Researcher: The target is NAD(P)H-dependent oxidoreductase subunit E from Lachnoclostridium edouardi.

Target sequence: MNKNQQMSDEECKEVFEYYGKQKDKKSQEQLAAMLSEIQEICGFISPEMAEKAAETAGVKQTVIDSLVRLYPSLKAAPYRHKIVMCTGARCKENGSAPLIKMARELLKTDKNGLSSDKSILLETRDCLKQCKSGPNISVDGEIVNHIGEKELKQVIESLENKEKALY

Starting minibinder: NNVREPLRKGIRMSMADIIAFIMSIPSPEERLRELEEIMEILAKQGEYELLAQSNKLYRIMKKEIEAQ

Modeller: All structures and outcomes here come from comparing computed predictions, and none is measured.

Researcher: Does K63L make this binder stickier to the target?

Modeller: No, it is predicted to be far less sticky. Lys63, on the binder's helix 4, forms a salt bridge with target Glu14. Leucine has no charge to offer that acid, which may be why the variant has no reliable placement on the target.

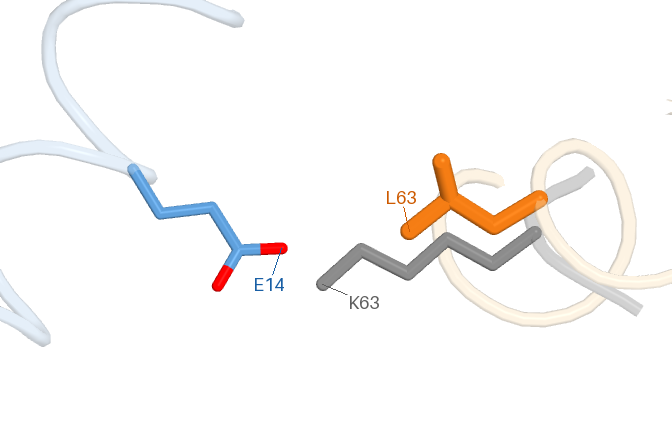
K63L laid onto the template's pose near target Glu14, with the old side chain gray, the new one orange and target residues blue. Only one of the repeated predictions is pictured each time, with dashes for its possible hydrogen bonds; the text follows the consensus of the predictions, so the two can differ.

Researcher: Can a variant with Y48I and L51Q out-bind the template, our best design so far?

Modeller: No, it is predicted to fall short. On helix 4, Tyr48 rests against target Ala32, Ser36, Tyr71 and Leu74 and hydrogen-bonds to Ser73, while binder Leu51 lies against target Glu29 and Ala33. The variant's docking is uncertain. Removing the ring or making position 51 polar could spoil that packing, but their effects can't be separated.

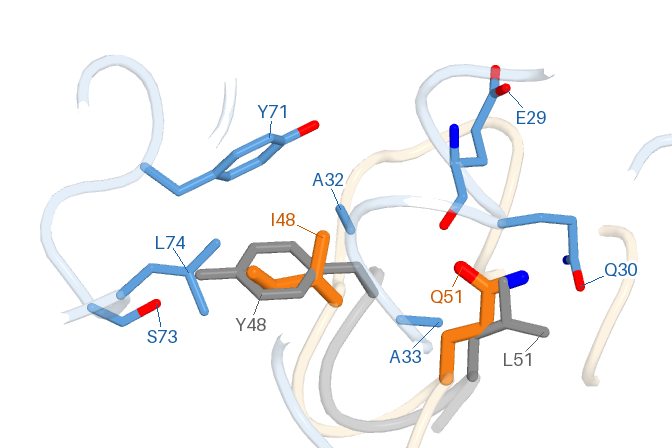
Y48I and L51Q, with target residues including Glu29, Ala32, Ala33, Tyr71 and Leu74.

Researcher: Is Y58W a gain, a loss or neutral for binding?

Modeller: A predicted gain. Tyr58 on helix 4 only grazes target Tyr18, whereas tryptophan packs against it, probably because the larger ring system reaches farther. Y58W joins the template.

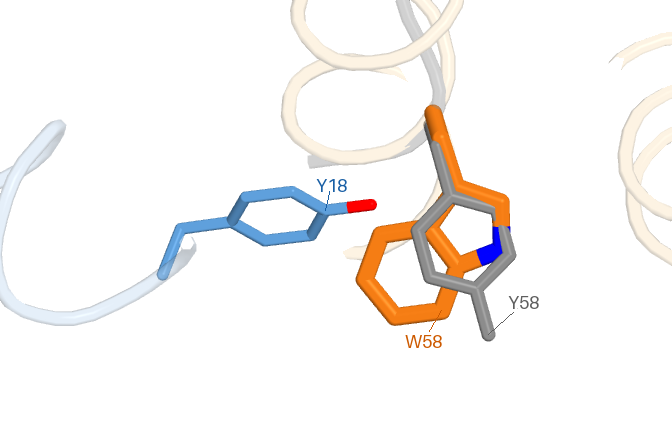
Y58W beside target Tyr18.

Researcher: Tell me plainly whether N55V helps or harms binding.

Modeller: It harms predicted binding badly. Asn55, in the middle of helix 4, hydrogen-bonds to target Tyr18, Tyr19 and Gln30 and nestles against those tyrosines. Valine is similar in size, but its side chain cannot hydrogen-bond, a likely reason that no convincing complex emerges.

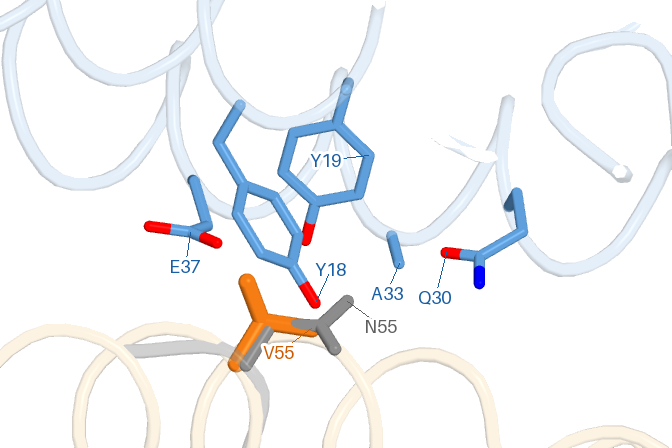
N55V laid onto the template's pose, with target Tyr18, Tyr19, Gln30, Ala33 and Glu37.

Researcher: Do A52K and N55E together make the binder stickier?

Modeller: No, much less sticky in the prediction. On helix 4, Ala52 sits against target Ala33, and Asn55 bonds to target Tyr18, Tyr19 and Gln30. The variant can't be placed with confidence. Lysine may crowd the contact, and glutamate lacks the amide's hydrogen-bond donor, so either could be responsible.

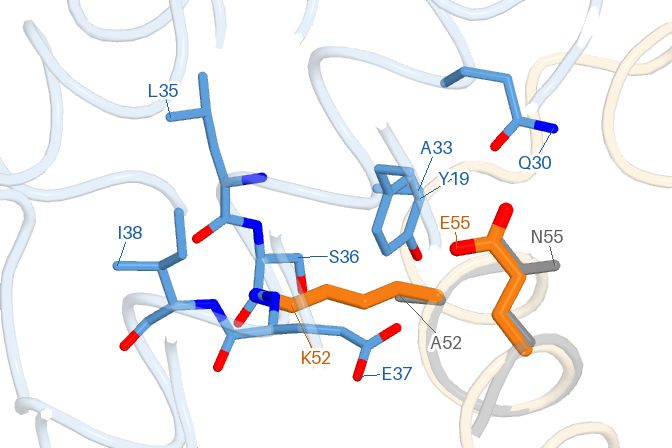
A52K and N55E laid onto the template's pose near target Tyr19, Gln30, Ala33 and Glu37.

Researcher: Can Y48R with E49I out-bind the template?

Modeller: No, it is expected to fall far short. These helix 4 substitutions replace Tyr48, which packs among target Ala32, Ser36, Tyr71 and Leu74, and Glu49, which like Tyr48 hydrogen-bonds to target Ser73. No dependable bound arrangement remains. Arginine may suit that mostly nonpolar patch poorly, and isoleucine's side chain cannot hydrogen-bond, but neither is tested alone.

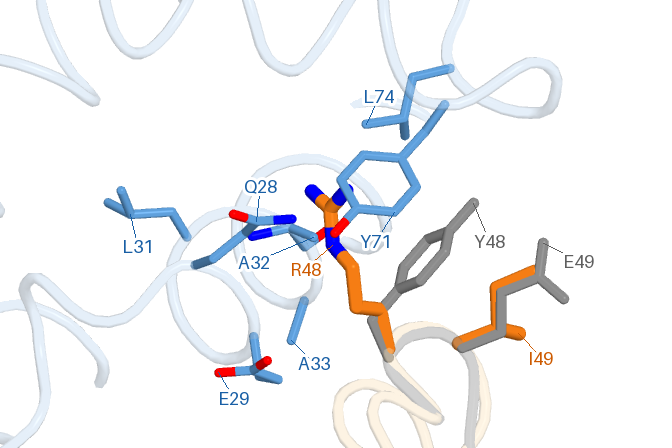
Y48R and E49I laid onto the template's pose near target Ala32, Ala33, Tyr71 and Leu74.

Researcher: How would you label I41V: gain, loss or neutral?

Modeller: Neutral, as modelled. Position 41 is on binder helix 3, and neither isoleucine nor the slightly smaller valine keeps in contact with the target. The template retains Ile41.

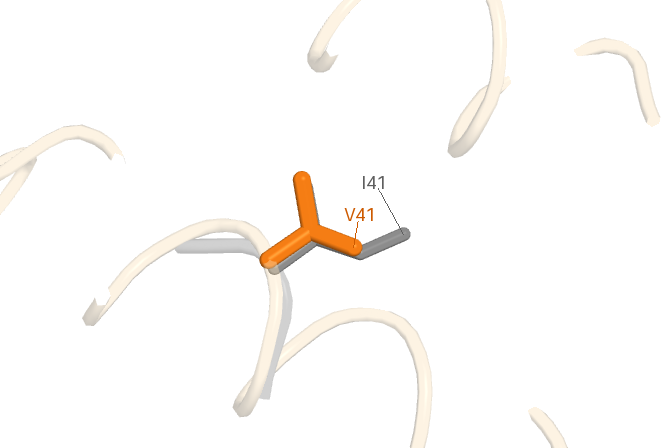
I41V, with no target residue near enough to draw.

Researcher: Does K56F help or harm binding?

Modeller: It harms computed binding severely. Lys56 on helix 4 lies along target Glu37 and forms a salt bridge with Glu40. With phenylalanine, the binder's position becomes uncertain. My inference is that a bulky, nonpolar ring is poorly tolerated beside those acids.

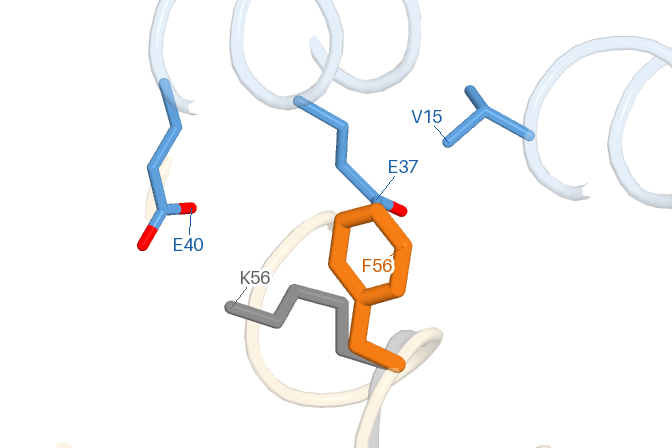
K56F laid onto the template's pose, with target Val15, Glu37 and Glu40.

Researcher: Is the binder any stickier with N55K?

Modeller: No, it is predicted to be far less sticky, with no trustworthy docking. Lysine can donate hydrogen bonds, but it is long and charged. Since valine also fares badly, the site formed by target Tyr18, Tyr19 and Gln30 seems to favor the compact amide of binder Asn55, which can both donate and accept.

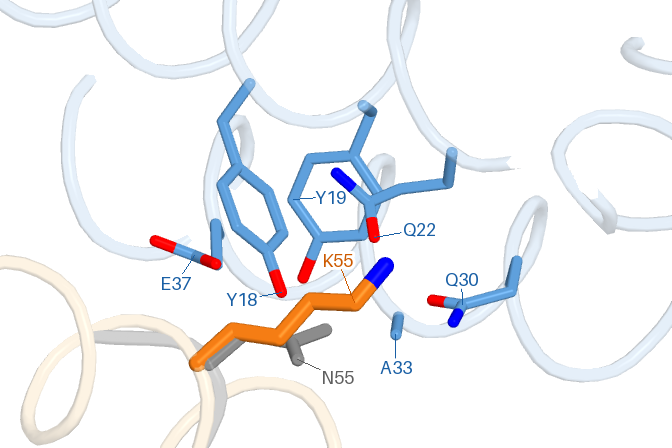
N55K laid onto the template's pose near target Tyr18, Tyr19, Gln22 and Gln30.

Researcher: Can the Q53N variant out-bind the template?

Modeller: No, its predicted binding falls far short. Gln53 on helix 4 hydrogen-bonds to target Glu40. Asparagine carries the same amide on a shorter stem and only brushes that residue. So small a change in contact doesn't readily explain so large a drop.

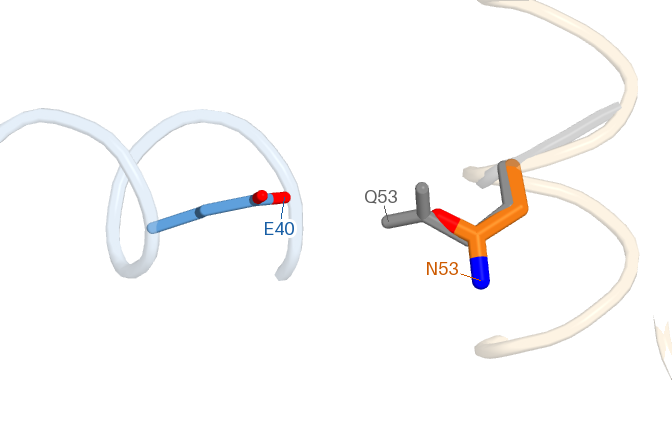
Q53N beside target Glu40.

Researcher: Label A52K by itself as a gain, a loss or neutral.

Modeller: A large predicted loss. Binder Ala52 fits against target Ala33, and with lysine there the complex is no longer well defined. The helices probably approach too closely for a long side chain. This substitution is therefore damaging even without N55E, its earlier partner.

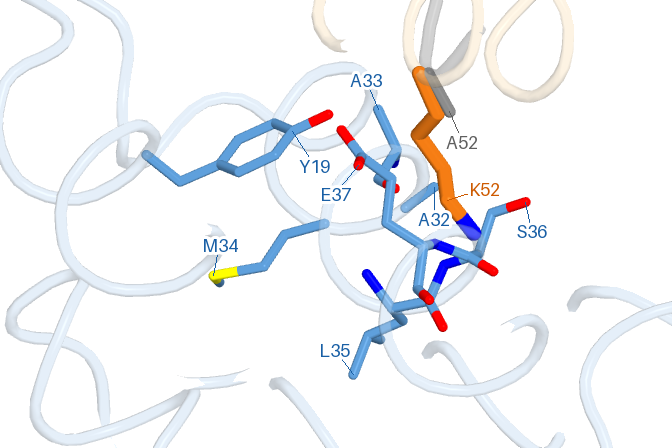
A52K laid onto the template's pose near target Ala32, Ala33, Ser36 and Glu37.

Researcher: Tell me plainly whether E29L with Q53K helps or harms.

Modeller: The pair helps predicted binding, and both enter the template. The binder's own position 29, on helix 3, has no lasting target contact as glutamate or leucine. Lys53 has none either, so the hydrogen bond to target Glu40 goes, and binder Lys56 also loses its contacts with target Glu37 and Glu40. The contacts don't explain the improvement, and neither substitution can take sole credit. It does suggest that losing the Glu40 bond isn't the whole story behind Q53N.

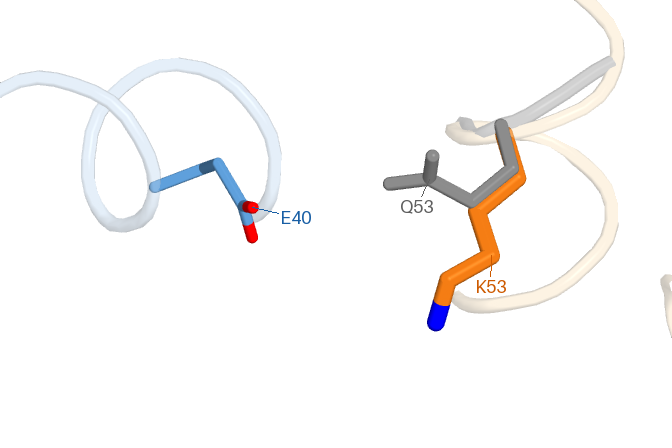
Q53K beside target Glu40.

Researcher: Does Y48F make the binder stickier?

Modeller: Yes, stickier by prediction. In the current template, Tyr48 packs against target Ala32, Ser36 and Tyr71 and hydrogen-bonds to Ser73. Phenylalanine gives up that bond, keeps the packing and extends it to target Ala33 and Leu74. Without the hydroxyl, the ring seems to settle more fully into this largely nonpolar patch. Y48F is carried forward.

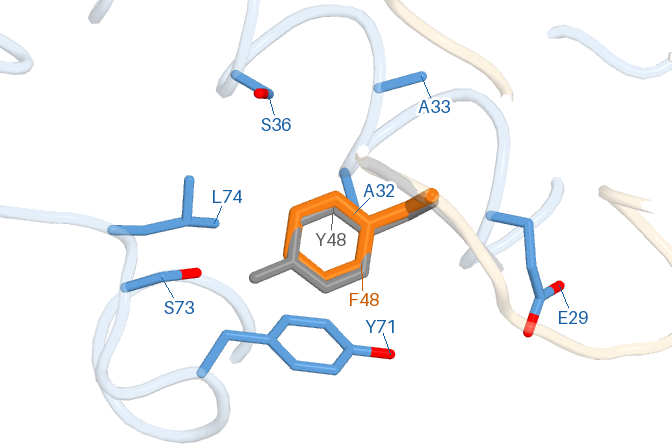
Y48F among target Ala32, Ala33, Ser36, Tyr71, Ser73 and Leu74.

Researcher: Can R59K with K63R out-bind this template?

Modeller: No, it is modelled as falling far short. On helix 4, Arg59 leans on target Glu14 and Tyr18 and forms salt bridges with Glu14 and Glu37, while binder Lys63 also pairs with target Glu14. The swap preserves charge, yet leaves no reliable pose. Side-chain shape apparently matters, though this step can't say at which position.

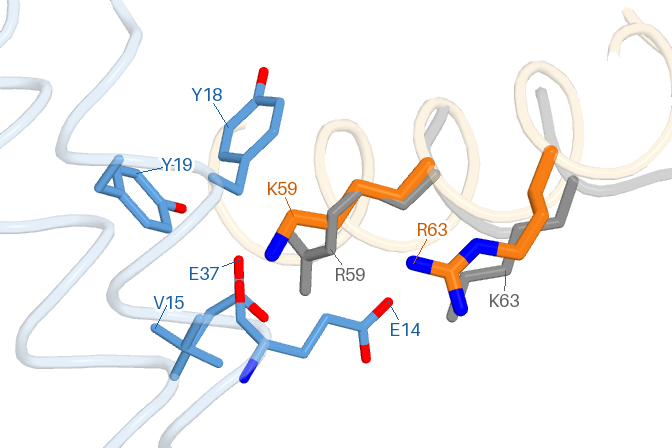
R59K and K63R laid onto the template's pose near target Glu14, Tyr18 and Glu37.

Researcher: Is A43K with G46A a gain, a loss or neutral?

Modeller: Neutral for predicted binding. Ala43 on helix 3 and Gly46 in the following loop each just skim target Glu29. Lys43 gains a salt bridge to target Asp24, Ala46 makes no consistent contact, and binder Phe48 loses its packing against target Ala33. These changes may offset one another, and the template stays as it is.

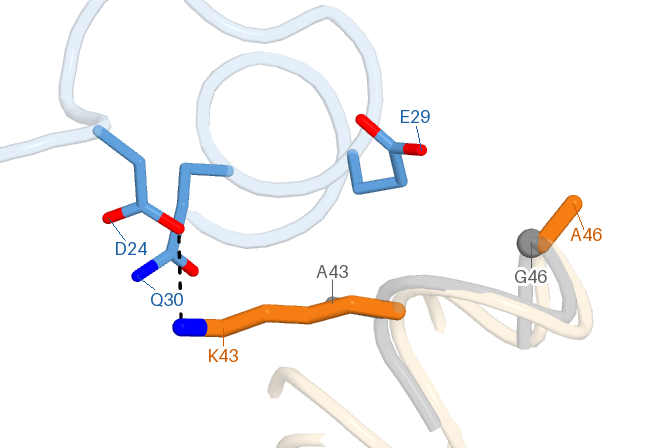
A43K and G46A, with target Asp24, Glu29 and Gln30.

Researcher: Plainly, does R59K alone help or harm?

Modeller: It harms predicted binding greatly, leaving the docking uncertain even with binder Lys63 intact. Arginine's broad, flat guanidinium group probably lets it span target Glu14 and Glu37 while lying against Tyr18, which lysine's small tip would struggle to do. R59K could thus account for the earlier swap's result, leaving the effect of K63R unknown.

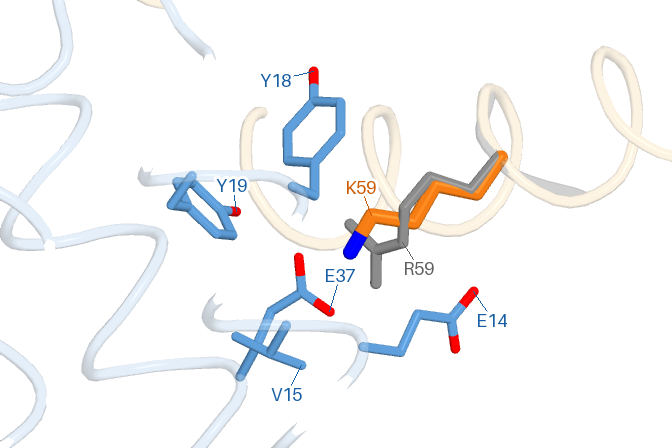
R59K laid onto the template's pose near target Glu14, Tyr18 and Glu37.

Researcher: Which design comes out best overall?

Modeller: The one carrying E29L, Y48F, Q53K and Y58W. It is predicted to bind far better than the starting design, and its interface is modelled with confidence.

Final sequence: NNVREPLRKGIRMSMADIIAFIMSIPSPLERLRELEEIMEILAKQGEFELLAKSNKLWRIMKKEIEAQ

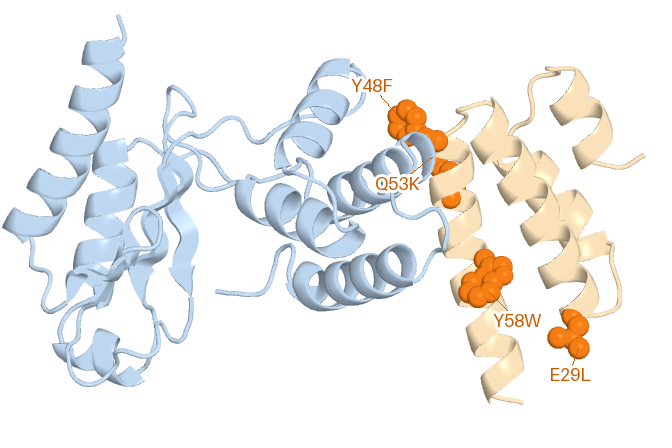
The whole final complex, with the target pale blue, the binder pale orange and side chains that differ from the start as orange spheres.

Researcher: What does this target want from a binder?

Modeller: The predictions favor an interface carried by binder helix 4. At one end, they favor phenylalanine at 48 against target Ala32, Ala33, Ser36, Tyr71 and Leu74. Nearby, the best design keeps Glu49 bonded to target Ser73, with nonpolar Leu51 and small Ala52 over target Ala33. In the middle, they favor asparagine at 55 for hydrogen bonds to target Tyr18, Tyr19 and Gln30, and tryptophan at 58 against that same Tyr18. At the far end, they favor arginine at 59 for target Glu14 and Glu37, and positively charged Lys63 for target Glu14. Binder Leu29 and Lys53 are favored as a pair, for reasons the contacts don't reveal.

The predictions argue against lysine at binder position 52, valine or lysine at 55, asparagine at 53, and the nonpolar replacements K56F and K63L beside the target's acids. They also warn against assuming that a similar side chain will serve: at 59, lysine's matching charge is not enough to replace arginine.